Nanobody edits against a RelE/ParE family toxin

The target was a type II toxin-antitoxin system RelE/ParE family toxin from unclassified Actinomycetota, possibly a single domain of it.

Target sequence: MEFTATPEFLEVYTILDDPTAECVDRAIRRVLVQPDSAWARQNRVVGELGSSWLIALRCHGHDLALYWRQVEAESVELLLLLRQ

Starting nanobody (VHH), numbered sequentially along the chain: DVQLVESGGGLVQPGGSLRLSCAASGRTFRYNSMGWFRQAPGKEREFVVAITAGGSTNDAVSLEGRFTISRDNAKNTVYLQINSLRPEDTAVYYCASSLFRFEPIDSSGSTVNYWGQGTLVTVSS

Structure prediction before any mutation:
């Protein structure tokens, strides 16, 4: 499974502290291994350009939202990472 | 985007040592997992060694610890130290980078996002 990331995702991701970034890395890995899983697709977000998925994460006491979409059968895109 | 440029390849004698460098350009080098692969003539590309942003390393067991990776984040450079060179180490060596920070690059190469152009190491018999 290939993946890319938007500039918006990277702006948040690169400034995370190490434990939080490690936690987010594990969540990304789970999406890449099983993008069709109930966990990876727990929250559907529908917009003008189609469906994307939101994953609620708890990383070392921080609540985050990981936003991603399936681009093609073998490719995903990391869209956004939000602190909640 | 990340660009990776390898250097330090050349002709060496068996039993010698060589240090390869990988200069990375791009905004987030110090946050990327990095690695080295190689491809010998007529063979598939194979994993050599990798390092995470946190400094954890993993290597191919078959290479018996002769290959050591290190990183210098101030210079945006990753190094490969190759010791006790053998003729079978003759290959093009590739630097690799992942968007992951702490997920290591592994033998599958599935998490590699950027590849260098390669540098040739020739070990004469």
């Amino acid at each position: 499974m290939e993946f890319t990331a938007t500039p918006e995702f990277l702006e948040v991701y690169t400034i995370l502290d190490d434990p939080t970034a490690e936690c987010v890395d594990r969540a990304i890995r789970r999406v890449l291994v099983q993008p069709d899983s109930a966990w990876a697709r727990q929250n559907r977000v529908v917009g003008e350009l189609g469906s994307s998925w939101l994953i609620a994460l708890r990383c070392h006491g921080h609540d985050l939202a990981l936003y991603w979409r399936q681009v093609e059968a073998e490719s995903v895109e990391l869209l956004l990472l939000l602190r909640q | 985007d990340v660009q990776l440029v390898e250097s330090g390849g050349g002709l060496v004698q068996p039993g010698g040592s060589l240090r390869l460098s990988c200069a990375a350009s791009g905004r987030t080098f110090r946050y990327n997992s990095m690695g080295w692969f190689r491809q010998a003539p007529g063979k598939e590309r194979e994993f050599v060694v990798a390092i995470t942003a946190g400094g954890s390393t993993n290597d191919a067991v078959s290479l018996e610890g002769r290959f050591t990776i290190s990183r210098d984040n101030a210079k945006n450079t990753v190094y490969l130290q190759i010791n006790s060179l053998r003729p079978e180490d003759t290959a093009v060596y590739y630097c690799a980078s992942s968007l992951f920070r702490f997920e290591p690059i592994d033998s599958s190469g599935s998490t590699v996002n950027y590849w260098g152009q390669g540098t040739l190491v020739t070990v004469s018999s």

Nothing here was measured: all structures and outcomes are computed predictions.

1. Phe102→Gly. In the binder's CDR3, Phe102 lay against target Asp18, Ala21 and Glu22, and its backbone hydrogen-bonded to Asp25. Following the edit, the binder was predicted to bind far more weakly than the starting sequence, which remained the working design. The mutant could not be placed reliably. Glycine probably both removed the ring's cover over this helix and loosened the loop.

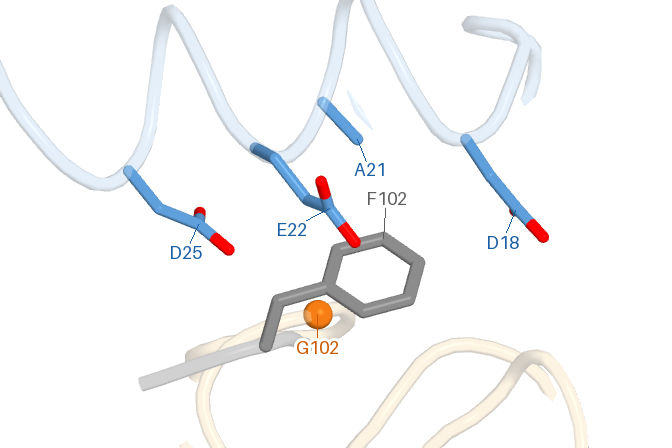
Phe102→Gly near target Asp18, Ala21, Glu22 and Asp25, with the old side chain gray, the new one orange and target residues blue. Dashes in these pictures mark polar contacts in a single prediction; only those that persist from model to model count as bonds in the text.

2. Glu103→Val/Pro104→Arg. Binder Glu103 rested on target Asp25 and Arg29, while Pro104 made no steady contact. The target was expected to be bound worse than by the working design, and both edits were dropped. The pose was uncertain. Exchanging an acid for a net positive charge near target Arg29 may have been unfavorable.

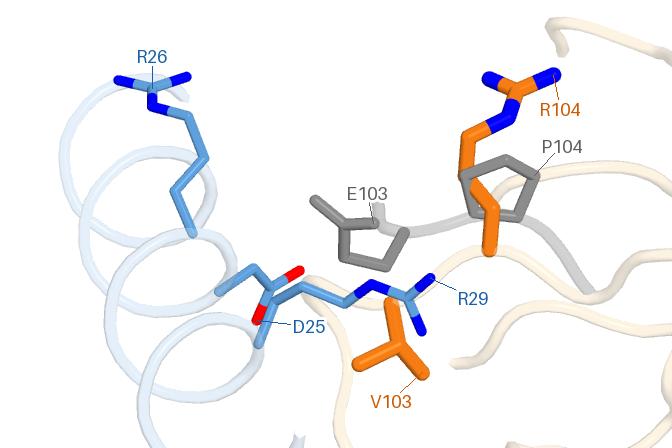
Glu103→Val/Pro104→Arg laid onto the earlier pose, near target Asp25, Arg26 and Arg29.

3. Phe102→Pro. This edit replaced the binder residue that covered target Ala21 and bonded through its backbone to Asp25. The predicted consequence for complex formation was a large loss, so Phe102 stayed. No dependable pose emerged. Proline lacks both an aromatic ring and a backbone NH, so it could probably do neither job.

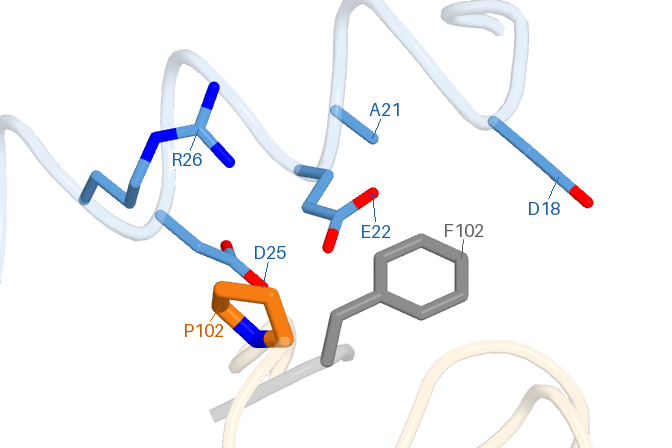
Phe102→Pro laid onto the earlier pose, near target Asp18, Ala21, Glu22 and Asp25.

4. Leu99→Lys/Phe102→His. In CDR3, Leu99 leaned on target Phe3, and Phe102 on the helix around Ala21. As modeled, the pair greatly impaired binding and was discarded. The binder's position was unresolved. Both edits made a hydrophobic contact more polar, and either could have been responsible.

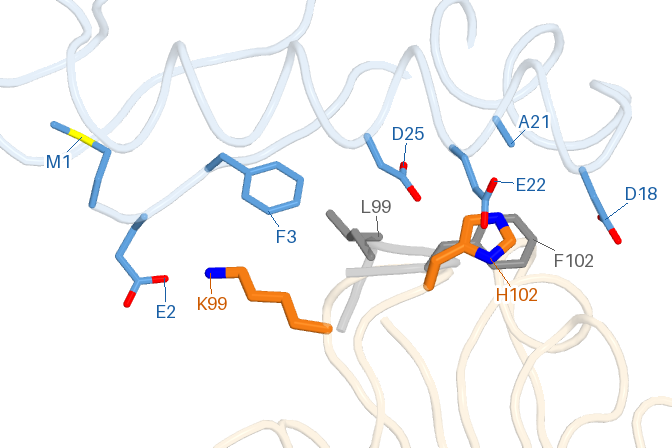
Leu99→Lys/Phe102→His near target Phe3, Asp18, Ala21, Glu22 and Asp25.

5. Arg101→Asp/Phe102→Tyr/Ser110→Tyr. Binder Arg101 formed a salt bridge with target Asp18, touched Tyr13 and Ala21, and hydrogen-bonded to Tyr13, Leu16 and Asp25. Phe102 covered the adjoining helix, and Ser110 only grazed target Met1 and Arg29. This mutant was predicted to bind far more weakly and was not kept. It had no reliable pose. An aspartate near target Asp18 and Asp25 may have been repelled, though it was not tested alone.

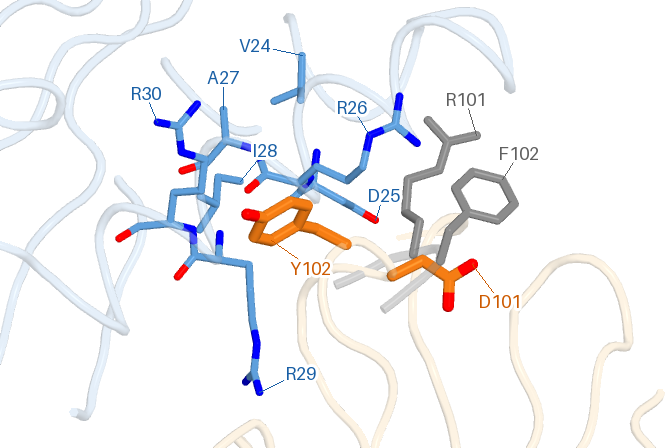
Arg101→Asp/Phe102→Tyr laid onto the earlier pose, near target Asp25, Ile28 and Arg29.

6. Asn113→Ala. Late in CDR3, Asn113 lay against target Phe3 and hydrogen-bonded to its backbone. The target was expected to be bound far worse, and the edit was dropped. The model did not settle on a complex. Alanine cannot form that side-chain bond, which probably tethered the loop to the target's N-terminal strand.

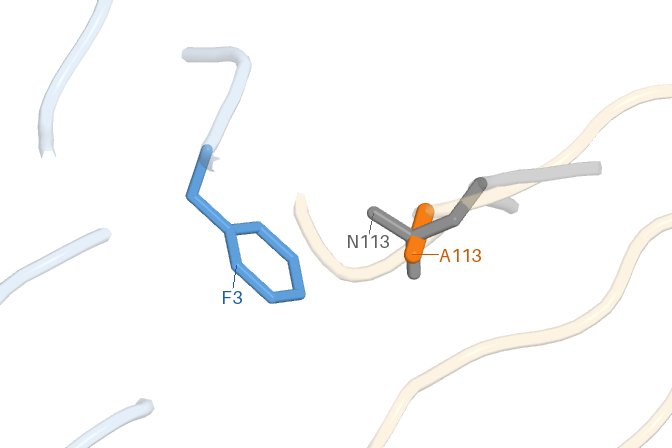
Asn113→Ala beside target Phe3.

7. Leu99→Phe. Binder Leu99 was in contact with target Phe3. The computed effect on complex formation was a loss, so leucine stayed. The pose was doubtful. Since the edit preserved hydrophobicity, the ring's size or shape was the likelier problem.

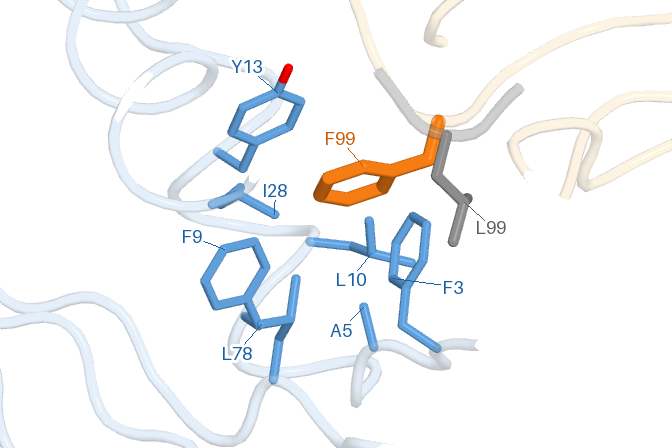
Leu99→Phe near target Phe3, Ala5, Leu10 and Tyr13.

8. Phe100→Tyr/Glu103→Trp. Binder Phe100 sat among target Phe3, Asp25, Ile28, Arg29 and Leu32, and Glu103 met Asp25 and Arg29. In the model, these edits severely impaired binding, and neither was kept. No convincing arrangement was found. A hydroxyl in a largely hydrophobic patch, or a bulky ring replacing the acid beside target Arg29, could explain this.

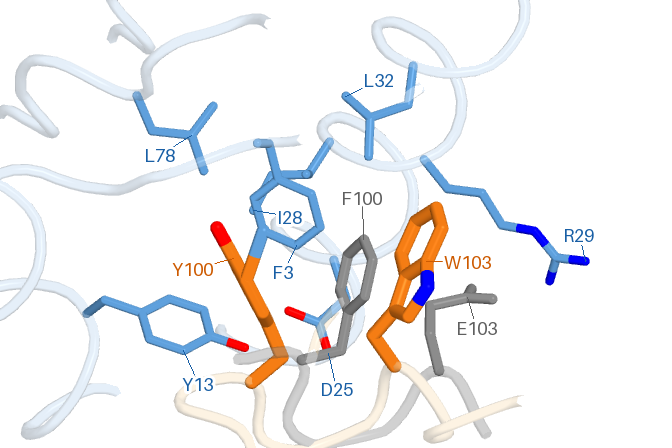
Phe100→Tyr/Glu103→Trp near target Phe3, Asp25, Ile28, Arg29 and Leu32.

9. Tyr31→Phe/Arg101→Phe/Asn113→Asp. Tyr31 in CDR1 brushed target Thr14, while binder Arg101 bridged to Asp18 and Asn113 bonded to the Phe3 backbone. The mutant was predicted to bind far more weakly and was set aside. Its placement was uncertain. Aspartate lacks asparagine's side-chain hydrogen-bond donor, a possible cause that could not be separated from the other edits.

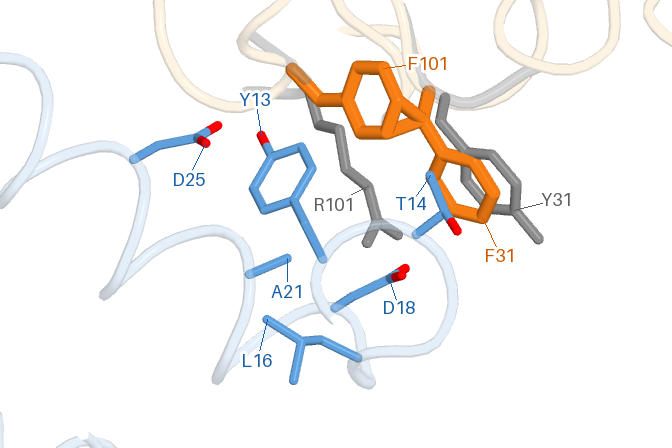
Tyr31→Phe/Arg101→Phe laid onto the earlier pose, near target Tyr13, Thr14, Asp18 and Asp25.

10. Phe102→Leu/Asn113→Tyr. These binder residues held the target helix around Ala21 and the strand at Phe3, respectively. The target was expected to be bound far worse, so the working design stood. No trustworthy pose resulted. Two likely anchors had changed together, leaving their shares of the loss unknown.

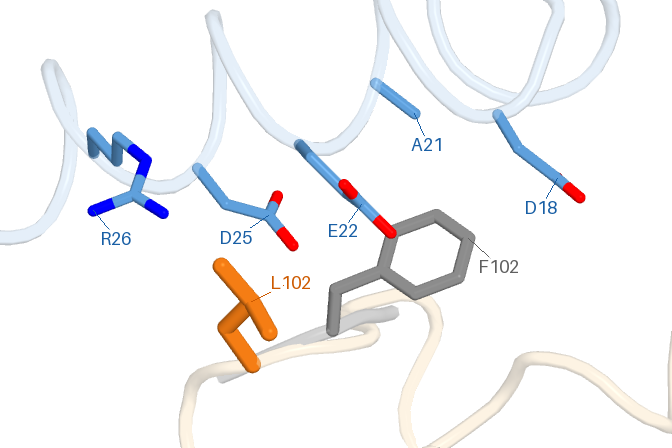
Phe102→Leu near target Asp18, Ala21, Glu22 and Asp25.

11. Asn113→Phe. Binder Asn113 both touched target Phe3 and bonded to its backbone. The predicted result for complex formation was a loss, and asparagine was retained. The pose was again unresolved. The drop was smaller than with alanine, so a ring may have recovered some packing without replacing the hydrogen bond.

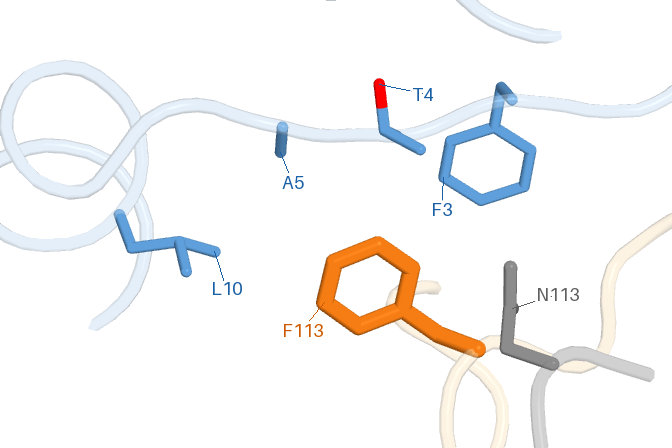
Asn113→Phe near target Phe3, Thr4, Ala5 and Leu10.

12. Phe100→Leu/Asp106→Gln/Ser110→Leu. Binder Phe100 occupied the patch around target Phe3 and Ile28. Asp106 skimmed target Arg29, and Ser110 skimmed Met1 and Arg29. As modeled, the edits enhanced binding, and the mutant became the working design. Leu100 kept target Phe3, Asp25 and Ile28 but no longer reached Arg29 or Leu32. Leu110 met target Met1, Leu32 and Val33, Gln106 stayed peripheral, and binder Arg101 lost its packing against Tyr13. The hydrophobic fit may have improved, but this mutant alone could not assign the credit.

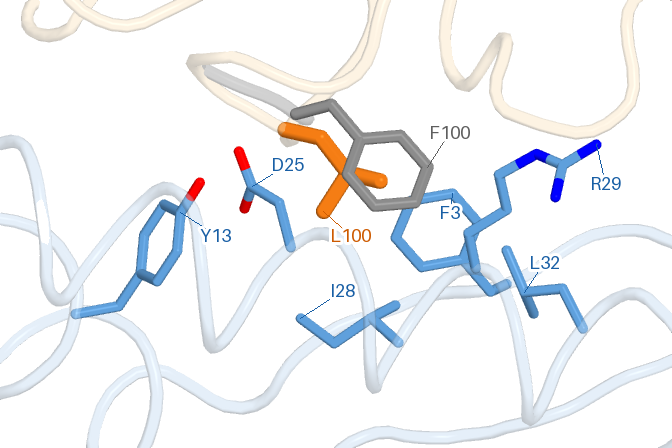
Phe100→Leu near target Phe3, Tyr13, Asp25, Ile28, Arg29 and Leu32.

13. Tyr31→Lys. This CDR1 tyrosine made only a glancing contact with target Thr14. Following the edit, the binder was predicted to bind more strongly, and Lys31 was carried forward. The lysine had no steady partner, so contacts did not explain the gain. Longer-range attraction to the acidic target was one possibility.

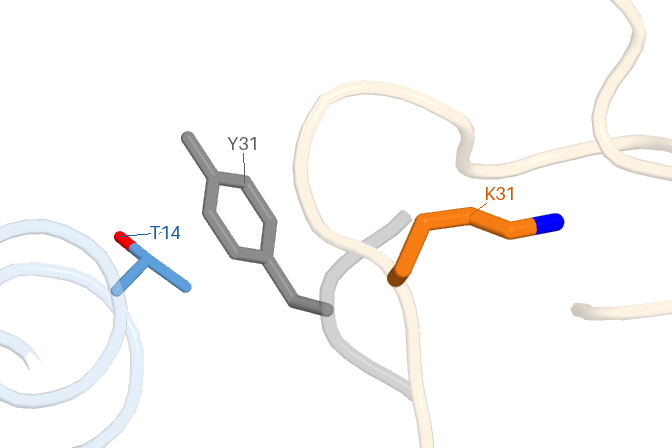
Tyr31→Lys near target Thr14.

14. Phe102→His/Pro104→Arg/Gln106→Pro. Of these CDR3 residues, only Phe102 steadily touched the target, at Asp18, Ala21, Glu22 and Asp25. The target was expected to be bound far worse than by the working design, and all three edits were dropped. The complex was poorly defined. The loss matched every earlier replacement of Phe102, although moving a proline could also have reshaped the loop.

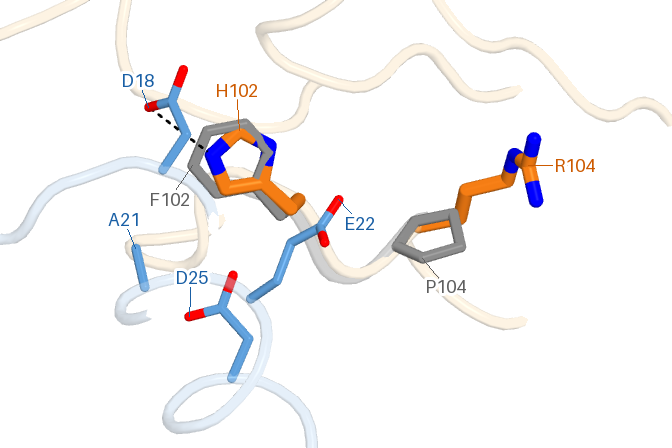
Phe102→His/Pro104→Arg near target Asp18, Ala21, Glu22 and Asp25.

15. Leu100→Phe. Binder Leu100 nestled against target Phe3, Asp25 and Ile28, and this edit restored the starting residue. The computed consequence for complex formation was a large loss, so Leu100 stayed. The mutant lacked a reliable pose. This isolated leucine as the better residue in this background, perhaps because its smaller, branched side chain fitted the patch more easily.

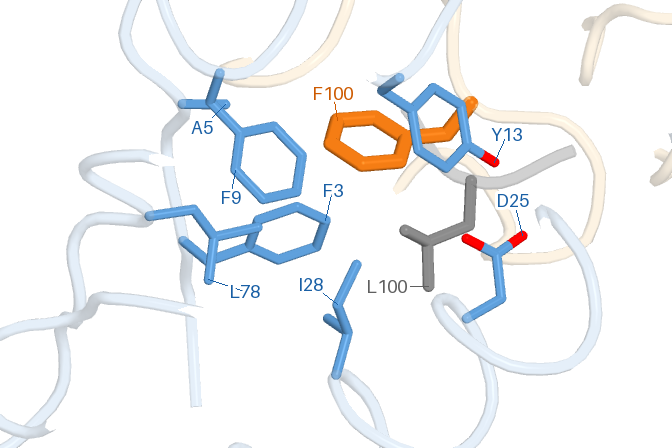
Leu100→Phe near target Phe3, Tyr13, Asp25 and Ile28.

16. Glu103→Val. In the working design, Glu103 touched target Asp25 and Arg29, with a backbone hydrogen bond to the former and a salt bridge to the latter. In the model, valine greatly impaired binding and was rejected. It still touched both residues but made neither polar interaction. Binder Arg101 gained contact with target Ala21, and Leu110 lost Val33. Packing alone apparently could not replace the charge pairing.

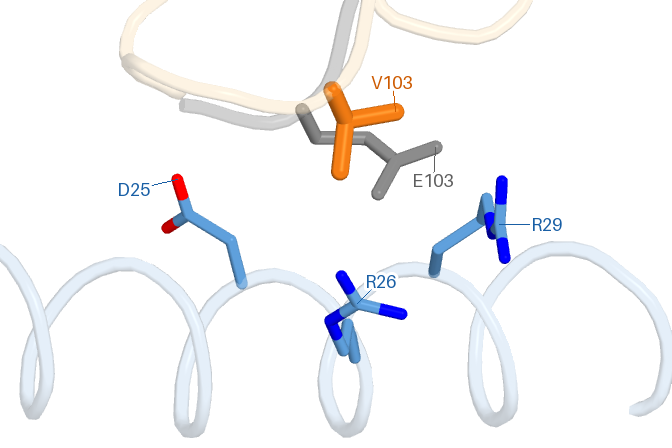
Glu103→Val near target Asp25, Arg26 and Arg29.

17. Arg30→Lys/Arg101→Tyr. Arg30 in CDR1 had no steady contact. Binder Arg101 lay against target Tyr13, bonded to its backbone, and used its own backbone to bond to Tyr13 and Asp25. The mutant was predicted to bind more strongly and became the working design. Tyr101 kept the bonds made by its own backbone and rested on target Tyr13 and Thr14. Lys30 had no steady partner, but binder Lys31 gained a salt bridge with target Asp18. Either the ring's packing or that bridge could have helped.

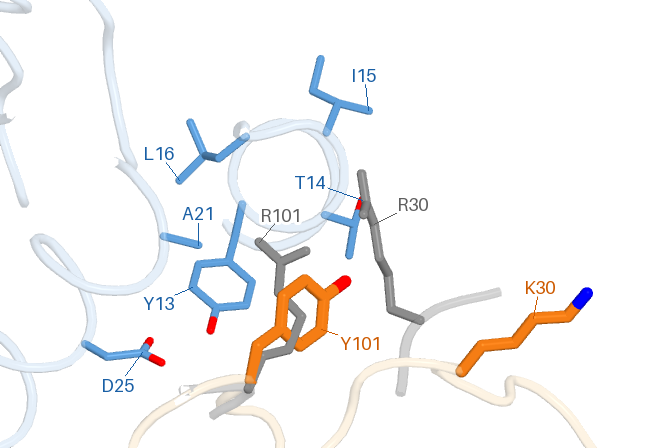
Arg30→Lys/Arg101→Tyr near target Tyr13, Thr14, Ala21 and Asp25.

18. Tyr101→Arg. Binder Tyr101 covered target Tyr13 and Thr14, and this reversion left Lys30 in place. The target was expected to be bound worse, so Tyr101 was retained. Arginine regained its bond to the target Tyr13 backbone but lost Thr14, and binder Glu103 lost its backbone bond to Asp25. Tyrosine therefore contributed in its own right, probably by seating the loop better on the helix.

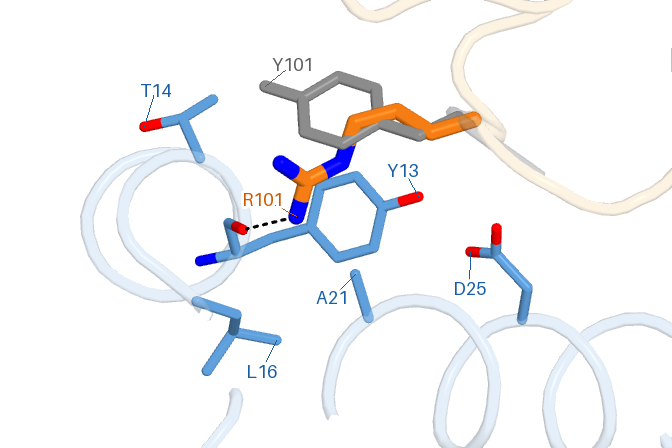
Tyr101→Arg near target Tyr13, Thr14, Ala21 and Asp25.

19. Leu110→Ser. Binder Leu110 touched target Met1, Leu32 and Val33, and this edit restored the starting residue. The predicted effect on complex formation was a gain, and the edit was kept. Ser110 only brushed target Met1 and Glu2. Elsewhere, binder Lys30 gained contact with target Thr14, Leu99 with Thr4 and Leu100 with Tyr13, while Leu100 and Glu103 stopped packing against Asp25. Shedding bulk at the edge may have let the center of the interface settle better.

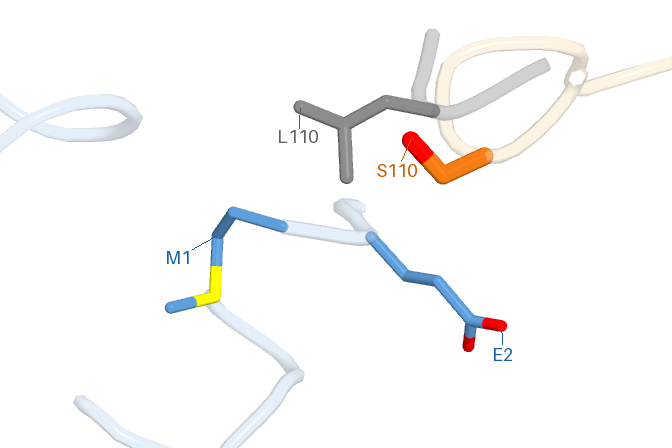
Leu110→Ser near target Met1 and Glu2, with the old binder laid onto the new pose.

This last mutant was the best design overall. It carried Arg30→Lys/Tyr31→Lys/Phe100→Leu/Arg101→Tyr/Asp106→Gln and was predicted to bind far better than the start, with a confidently modeled interface. Lys30 and Gln106 were never tested alone.

Final sequence: DVQLVESGGGLVQPGGSLRLSCAASGRTFKKNSMGWFRQAPGKEREFVVAITAGGSTNDAVSLEGRFTISRDNAKNTVYLQINSLRPEDTAVYYCASSLLYFEPIQSSGSTVNYWGQGTLVTVSS

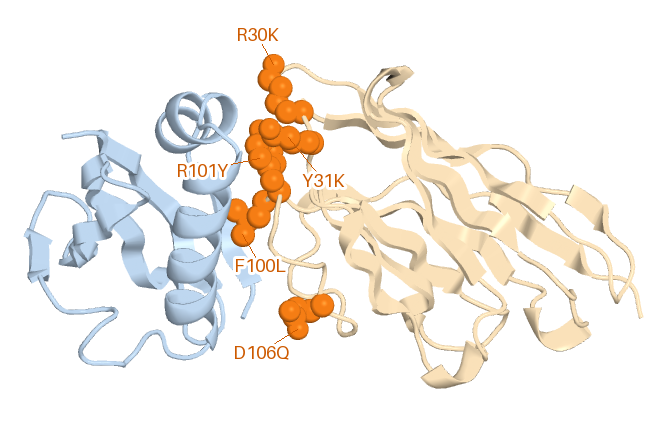
The whole final complex, with the target pale blue, the binder pale orange and side chains that differ from the start as orange spheres.

For this target, the predictions favored an interface carried by binder residues 99 to 103. They preferred leucine to phenylalanine at 99, against target Phe3, Thr4, Ala5 and Leu10, and at 100, against Phe3, Tyr13 and Ile28. They favored Tyr101 over target Tyr13 and Thr14, Phe102 on the helix around Ala21, and Glu103 paired with Arg29, with the backbone of all three bonding to target Asp25. On the flanks, they favored binder Asn113 bonded to the target Phe3 backbone, Lys31 near target Asp18, and serine over leucine at 110. The changes to avoid were replacing Phe102, removing the acid at 103 or the amide at 113, and putting aromatic bulk at 99 or 100.